Biochemist: The target is a BRCT domain of Saccharomyces cerevisiae DNA ligase 4: PISNIFAGLLFYVLSDYVTEDTGIRITRAELEKTIVEHGGKLIYNVILKRHSIGDVRLISCKTTTECKALIDRGYDILHPNWVLDCIAYKRLILIEPNYC

The starting binder is an antibody Fv, numbered sequentially along each chain: VH: QVQLVQSGAEVKKPGSSVKVSCKASGYNFTNYLHSWVRQAPGQGLEYLGYIFPLFDKINYNDKFKGRVTITADKSTSTAYMELSSLRSEDTAVYYCARHRFYPEYPDPLVWGQGTMVTVSS VL: DVVMTQSPLSLPVTLGQPASISCRSSQSLVQKRGNNLLYWFQQRPGQSPRRLIYKGSNRDSGVPDRFSGSGSGTDFTLKISRVEAEDVGVYYCMQALAQQLTFGQGTKLEIK

Modelled complex:
Amino acid sequence: PISNIFAGLLFYVLSDYVTEDTGIRITRAELEKTIVEHGGKLIYNVILKRHSIGDVRLISCKTTTECKALIDRGYDILHPNWVLDCIAYKRLILIEPNYC
Amino acid sequence: QVQLVQSGAEVKKPGSSVKVSCKASGYNFTNYLHSWVRQAPGQGLEYLGYIFPLFDKINYNDKFKGRVTITADKSTSTAYMELSSLRSEDTAVYYCARHRFYPEYPDPLVWGQGTMVTVSS
Amino acid sequence: DVVMTQSPLSLPVTLGQPASISCRSSQSLVQKRGNNLLYWFQQRPGQSPRRLIYKGSNRDSGVPDRFSGSGSGTDFTLKISRVEAEDVGVYYCMQALAQQLTFGQGTKLEIK
Repeated sequence: PISNIFAGLLFYVLSDYVTEDTGIRITRAELEKTIVEHGGKLIYNVILKRHSIGDVRLISCKTTTECKALIDRGYDILHPNWVLDCIAYKRLILIEPNYC
Repeated sequence: QVQLVQSGAEVKKPGSSVKVSCKASGYNFTNYLHSWVRQAPGQGLEYLGYIFPLFDKINYNDKFKGRVTITADKSTSTAYMELSSLRSEDTAVYYCARHRFYPEYPDPLVWGQGTMVTVSS
Repeated sequence: DVVMTQSPLSLPVTLGQPASISCRSSQSLVQKRGNNLLYWFQQRPGQSPRRLIYKGSNRDSGVPDRFSGSGSGTDFTLKISRVEAEDVGVYYCMQALAQQLTFGQGTKLEIK
């Protein structure tokens, strides 16, 4: 692990990310790898009521049917830029509206 | 403090290669794009390409395809640009610049001090 | 692919007078959320470029308020309300919408 910025957090990465500037494609696997390298843990579905909503980070830059179902269950979707900015600044960034 | 320090000026003969270094400090090197831009004497700015070290993503300006190679050394936080088959038209100041991959973020675009490369016979 | 065209290319100005530089892009620089992906840089003689304006109209930290950016879509303007001696240099617009960054030709500002 490179750091423990994301220690104690659970990440469900729901989509690839194509950057706004330059159009760089960053895959789910690439995002997942960097999350783990910084102390985060991956989940691949939201396991029924076993997670505090505050410990879970759902990562997507687009809305899919699965995203809509999770939103209906009370989860917020965070833009991959939040992950990358936390890493860039080496700390958890305040979740501001531009990440939602 | 964010800083980019480039290698020193070079005088090269036509047909040779040059490799310019750009040492970064004061920020998380791998999580930014590093672009290379050149400026011939009395001319405007010209984009060469970029590298995104975190994911090993590289892009080149098609004009320079096959002659430019951009790399990064994560352990030393250093980006490199190598231009081969040099011509007199390649005489320019070469700049590295770091920037984010989206424009809404407030991080400033930061430039290195430039490296003069002179190609003469 | 995106062509950036500046005018004028040479701009002699009397100290204390306003200056205005135009930049036009070959395609709209407006992104989904309304941001204009256009930037203004100042390059003093012998120095690296310095960012003045980001996203069309936002002044960078430490840039005097006599500099302002305006415009949207394809037409953008950098204004200096009262030119000072230290404002001499070349001014560039740049777009960041396309994958390859492109610059205008530059506008050389000189004191008459």

Where do they meet?

Structural biologist: VH CDR-H2 covers target Ile24 and Ile26, CDR-H1 and CDR-H3 meet the helix carrying target Leu84, Asp85 and Tyr89, and VL faces the acidic loop at target Glu20 to Thr22. All structures and binding effects here are computed, not measured.

Biochemist: With the start as our template, how does VH L33Y+D107I compare?

Structural biologist: It is predicted to bind far more weakly. In the template, VH Leu33 rests against target Ile24, and VH Asp107 hydrogen-bonds to target Tyr89. Tyrosine may crowd the first contact and isoleucine cannot make the second, but the variant has no reliable pose to distinguish these explanations.

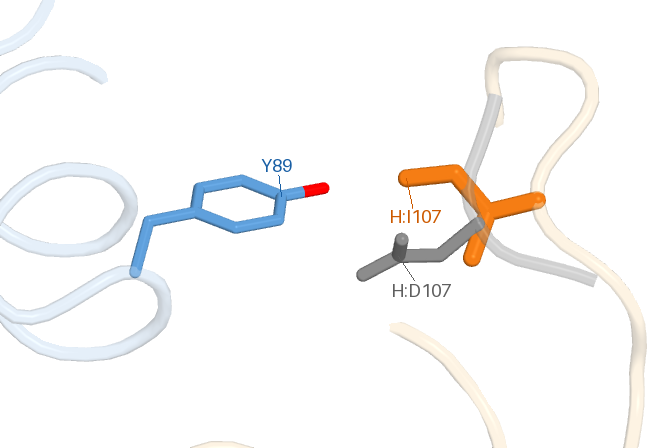
VH D107I near target Tyr89, with the old side chain gray, the new orange and the target blue. The close-ups each come from a single predicted structure, whose polar contacts are dashed; some don't hold up in repeat predictions, and the text doesn't count them.

Biochemist: What does VH N28Q+F55K+F101H do to binding?

Structural biologist: It greatly weakens predicted binding. VH Asn28 normally bonds to the target's Ile87 backbone, while the two phenylalanines share target Leu84 and reach Ile26 and Tyr17, respectively. More polar replacements may suit that surface poorly, though the new placement is too uncertain to tell.

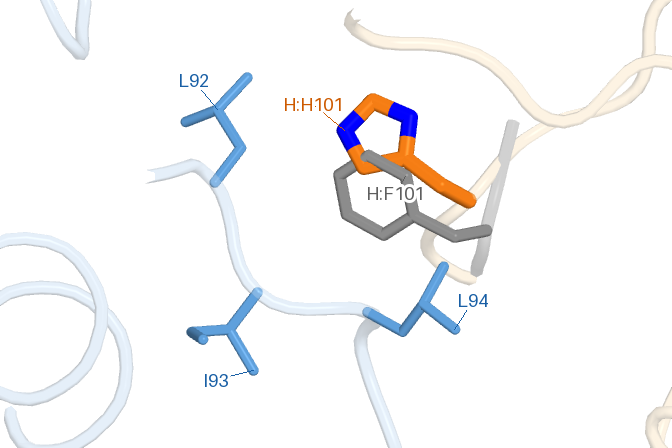
VH F101H near target Leu92, Ile93 and Leu94, with the old binder overlaid on the new pose.

Biochemist: How's binding affected by VH R100G+F101L with VL Q99T?

Structural biologist: Negatively, in the prediction. VH Gly100 loses arginine's salt bridge to target Asp85, VH Leu101 leaves target Tyr17, Thr19 and Leu84, and VL Thr99 drops a hydrogen bond to the target's Thr22 backbone. The pose shifts too, and no single substitution can be blamed.

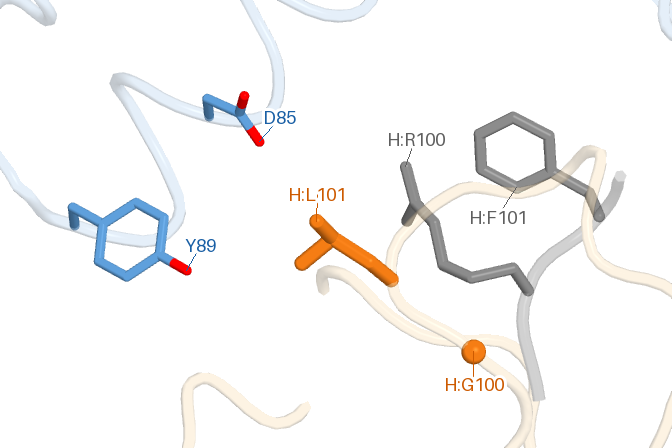
VH R100G+F101L near target Asp85 and Tyr89, with the old binder overlaid on the new pose.

Biochemist: Can you help me understand how VH Y32W+Y102W affects recognition?

Structural biologist: Modelled recognition looks essentially the same. VH Trp32 settles against target Ala88 and Tyr89, while VH Trp102 preserves the hydrogen bond to target Asp85 and reaches Leu84. The larger rings add packing without evident benefit.

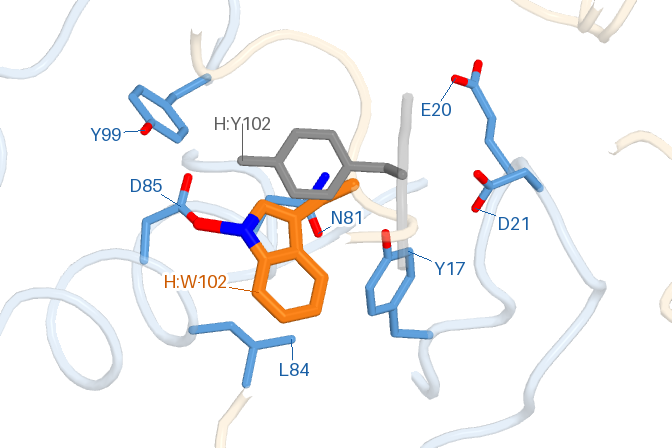
VH Y102W beside target Asn81, Leu84 and Asp85.

Biochemist: Does VL A96S improve binding?

Structural biologist: No, it's predicted to be roughly neutral. This CDR-L3 alanine only grazes target Asp21, whereas serine hydrogen-bonds to it. The bond may merely replace one with water. The start remains the template.

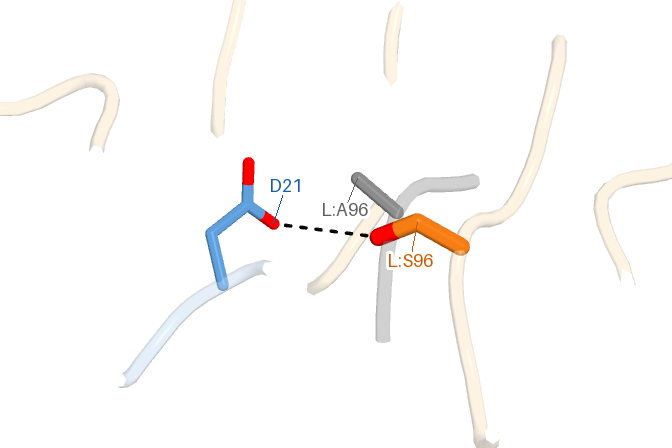
VL A96S beside target Asp21, with the old binder overlaid on the new pose.

Biochemist: Is VH K57R+E104R favourable or unfavourable?

Structural biologist: Strongly unfavourable, as computed. VH Lys57 lies against target Ile24, bonds to the Arg25 backbone and pairs with Glu30, an arrangement that bulkier arginine might disrupt. Replacing VH Glu104 should relieve repulsion from target Glu20, but without a trustworthy pose the cause stays open.

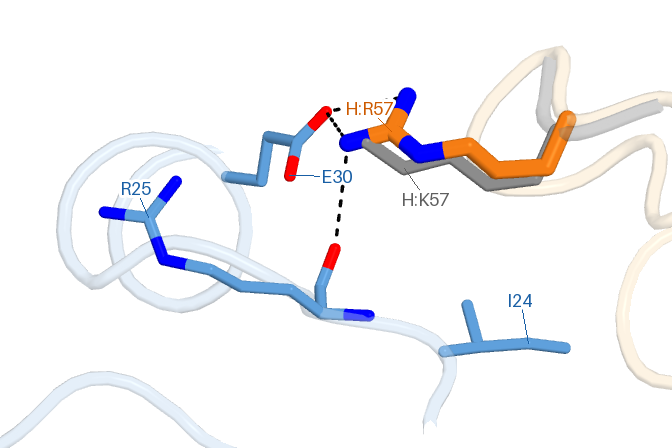
VH K57R near target Ile24, Arg25 and Glu30.

Biochemist: Describe how VH Y105I with VL A96S compares with the template.

Structural biologist: It is predicted to bind more tightly and becomes the template. VH Ile105 stays against target Tyr89 but gives up tyrosine's hydrogen bond. VL Ser96 bonds to the target's Asp21 backbone, and VL Arg33 gains a salt bridge to target Glu20. Serine alone looks neutral, so the gain may depend on the pairing.

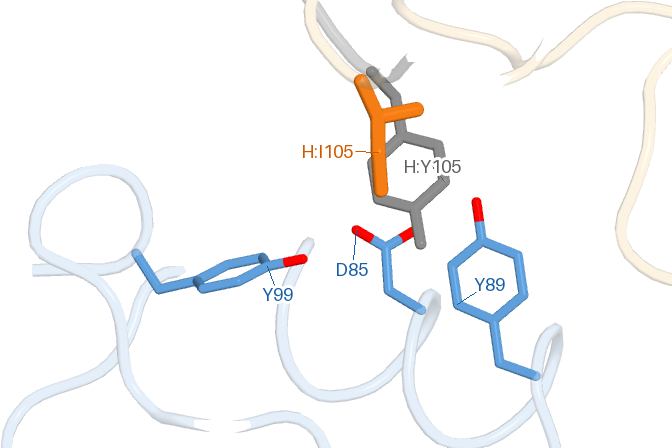
VH Y105I beside target Asp85, Tyr89 and Tyr99.

Biochemist: What does VH Y32W+R100W+Y102E do?

Structural biologist: It probably weakens binding, going by the prediction. VH Trp32 meets target Ala88, and VH Trp100 trades the salt bridge with target Asp85 for contact with Leu84. VH Glu102 bonds to target Tyr17 instead of Asp85 and brings negative charge near Glu20. The charge changes plausibly suit this acidic surface poorly.

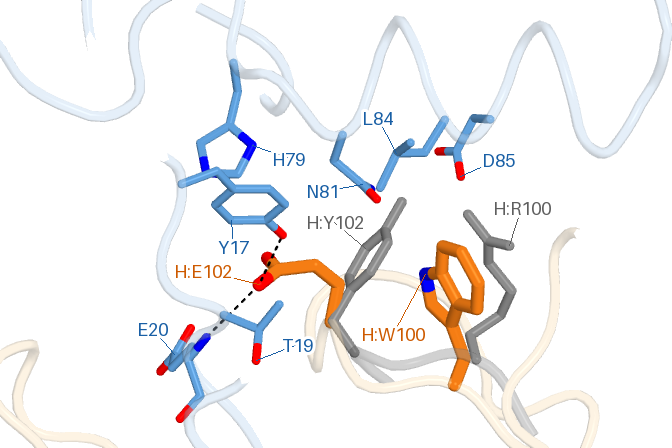
VH R100W+Y102E among target Tyr17, Glu20, Leu84 and Asp85.

Biochemist: How's binding affected by VH N31M?

Structural biologist: Hardly at all, computationally. Methionine keeps this CDR-H1 position against target Ile87 and Ala88 and extends to Leu84. However, VH Asn28 and Phe55 lose some packing, which may cancel the gain.

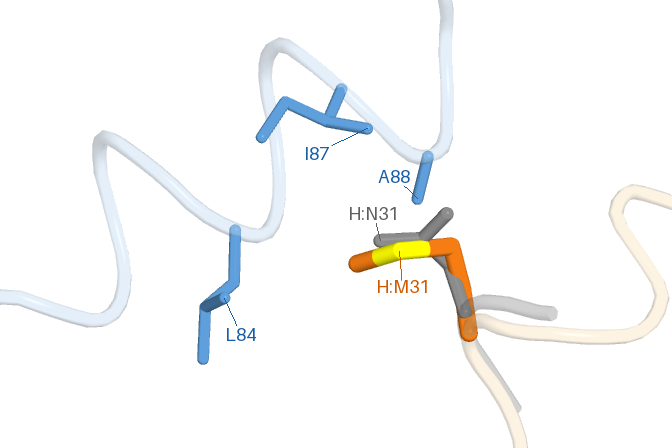
VH N31M beside target Leu84, Ile87 and Ala88.

Biochemist: I wonder how VH Y102T+E104F with VL A98T affects recognition.

Structural biologist: Predicted recognition improves, making this the template. VH Glu104 sits near the like-charged target Asp21, whereas phenylalanine nestles against target His79, Asn81, Asn98 and Tyr99. VH Thr102 surrenders the bond to target Asp85, and VL Thr98 just brushes target Thr22. Exchanging repulsion for aromatic packing is a plausible reason, though no trial isolates it.

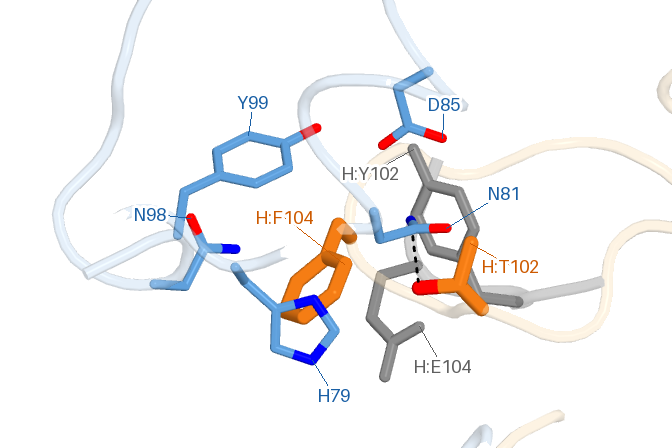
VH Y102T+E104F near target His79, Asn81, Asp85, Asn98 and Tyr99, with the old binder overlaid on the new pose.

Biochemist: Does VH F101V improve binding?

Structural biologist: No, the prediction is roughly neutral. Valine retains target Thr19 and meets Asp21 but leaves Tyr17 and Leu84. VH Arg100 now leans on target Leu84, Asp85 and Ala88, perhaps compensating for the missing ring.

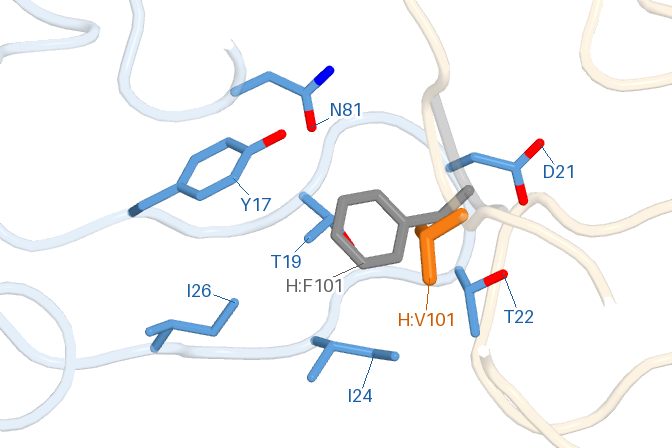
VH F101V near target Tyr17, Thr19 and Asp21.

Biochemist: Is VH F101V with VL Q31S favourable or unfavourable?

Structural biologist: Neither; it looks neutral as modelled. Of phenylalanine's target partners, valine keeps only Thr19. In CDR-L1, VL Ser31 hydrogen-bonds to the side chain of target Glu20 where glutamine uses its backbone, apparently an even exchange.

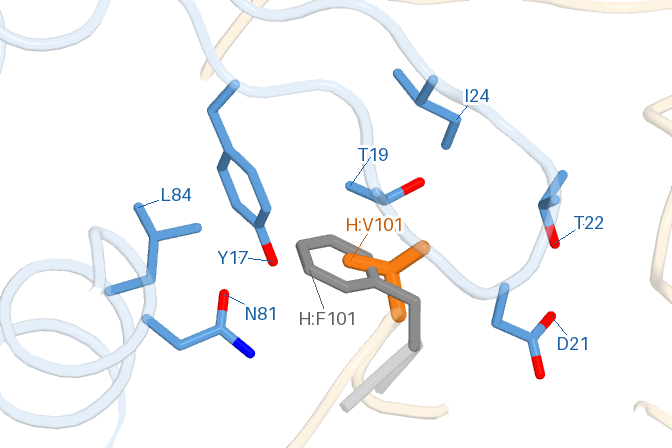
VH F101V near target Tyr17, Thr19 and Leu84.

Biochemist: How does VL Q31S alone compare?

Structural biologist: It is expected to bind much as the template does. The hydrogen bond again moves from backbone to side chain on target Glu20. Elsewhere, VH gains packing at target Ile26 and loses some at Ile24.

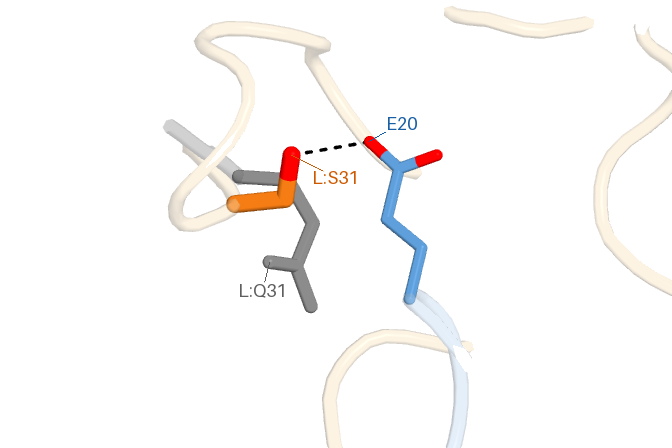
VL Q31S beside target Glu20.

Biochemist: What does VH F101L with VL S96N+T98G do?

Structural biologist: It weakens predicted binding. VH Leu101 touches target Thr19 and Ile24 but leaves Tyr17 and Leu84. VL Asn96 loses serine's hydrogen bonds to target Asp21 and Thr22, and VL Gly98, like threonine, only skims that loop. Those bonds may matter, but the three effects can't be separated.

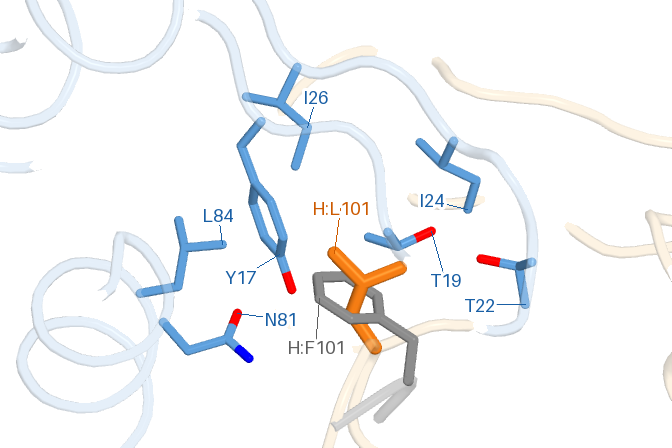
VH F101L near target Tyr17, Thr19, Ile24 and Leu84.

Biochemist: How's binding affected by VH T102D with VL L97V?

Structural biologist: It isn't, really, in the prediction. Where threonine makes little contact, VH Asp102 bonds to target Tyr17 and the backbone of Glu20 and Asp21. Repulsion from those two acids may offset the benefit. VL Val97 remains peripheral, like leucine.

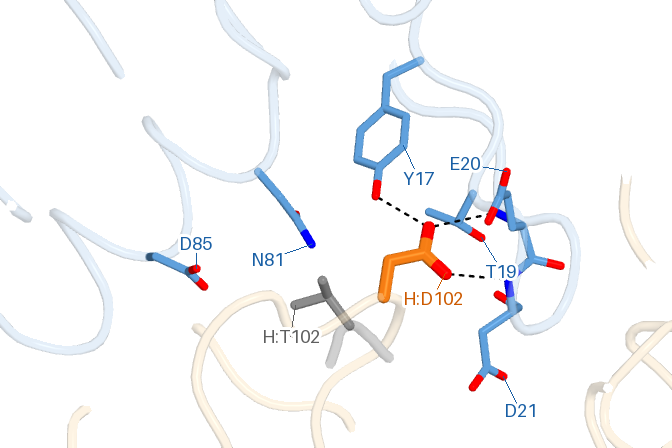
VH T102D among target Tyr17, Glu20, Asp21 and Asn81.

Biochemist: Help me understand the effect of VH N31A on recognition.

Structural biologist: Computed recognition improves, and this becomes the template. Alanine keeps contact with target Ala88 and releases Ile87, which VH Leu54 takes up. VH Arg100 also gains packing against target Asp85. The small side chain may let neighbouring loops settle against the helix, which would fit methionine's lack of benefit.

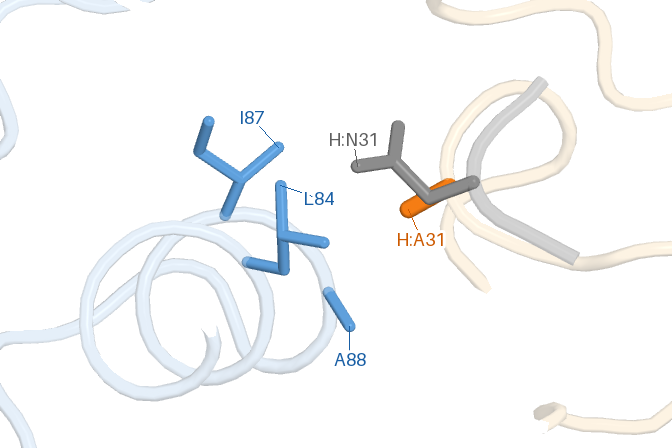
VH N31A beside target Leu84, Ile87 and Ala88.

Biochemist: Does VL Q31S improve binding on this template?

Structural biologist: No, it's again predicted to be about neutral. Serine adds a hydrogen bond to target Glu20, which glutamine here only touches, while VH Phe101 slips away from target Tyr17 and Thr19. Glutamine stays.

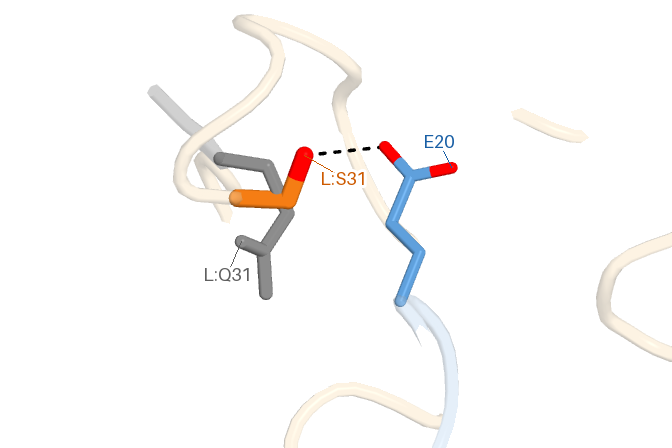
VL Q31S next to target Glu20.

Biochemist: Is VH I105Y favourable or unfavourable?

Structural biologist: Neither; predicted binding holds steady. Isoleucine lies against target Asp85, Tyr89 and Ile93, while tyrosine hydrogen-bonds to Asp85 and Tyr99. Either seems adequate here, which cautions against crediting isoleucine alone for the earlier gain. The template is unchanged.

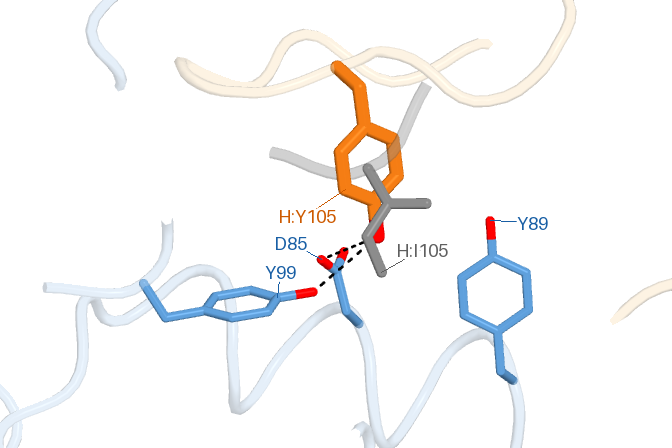
VH I105Y near target Asp85, Tyr89 and Tyr99, with the old binder overlaid on the new pose.

Biochemist: Which design is best overall?

Structural biologist: The one carrying VH N31A+Y102T+E104F+Y105I and VL A96S+A98T. It has a confidently modelled interface and is predicted to bind far better than the start.

Its sequence is: VH: QVQLVQSGAEVKKPGSSVKVSCKASGYNFTAYLHSWVRQAPGQGLEYLGYIFPLFDKINYNDKFKGRVTITADKSTSTAYMELSSLRSEDTAVYYCARHRFTPFIPDPLVWGQGTMVTVSS VL: DVVMTQSPLSLPVTLGQPASISCRSSQSLVQKRGNNLLYWFQQRPGQSPRRLIYKGSNRDSGVPDRFSGSGSGTDFTLKISRVEAEDVGVYYCMQSLTQQLTFGQGTKLEIK

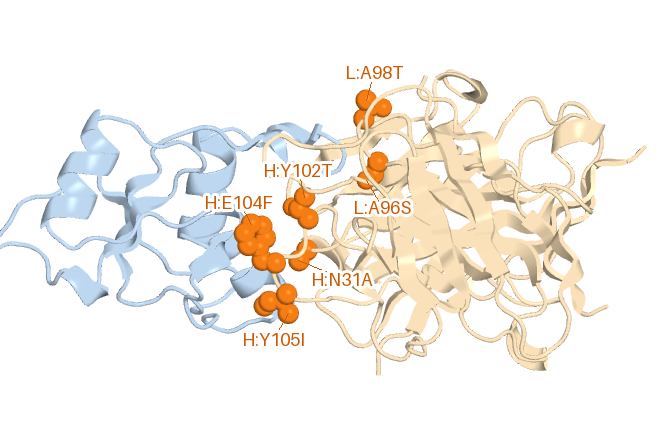
The final complex, with the target pale blue, the binder pale orange and side chains that differ from the start as orange spheres.

Biochemist: So what does this target want from a binder?

Structural biologist: The predictions favour hydrophobic packing flanked by well-placed polar groups. VH Phe55 covers target Ile26 and Leu84, and aromatic VH Phe104 covers target His79, Asn81, Asn98 and Tyr99. VH Lys57 and Arg100 supply positive charges for target Glu30 and Asp85, VH Asp107 bonds to target Tyr89, and VL Ser96 and Gln99 hydrogen-bond along the target's Asp21 to Gly23 loop. Most of that evidence comes from combined substitutions; the clearest individual preference is for small alanine at VH 31.

There is latitude for phenylalanine or valine at VH 101, isoleucine or tyrosine at VH 105, and glutamine or serine at VL 31. The predictions discourage combinations that disturb the salt bridges, put charge on the hydrophobic patch or strip hydrogen bonds from the acidic loop, and they often give no reward for extra contacts alone.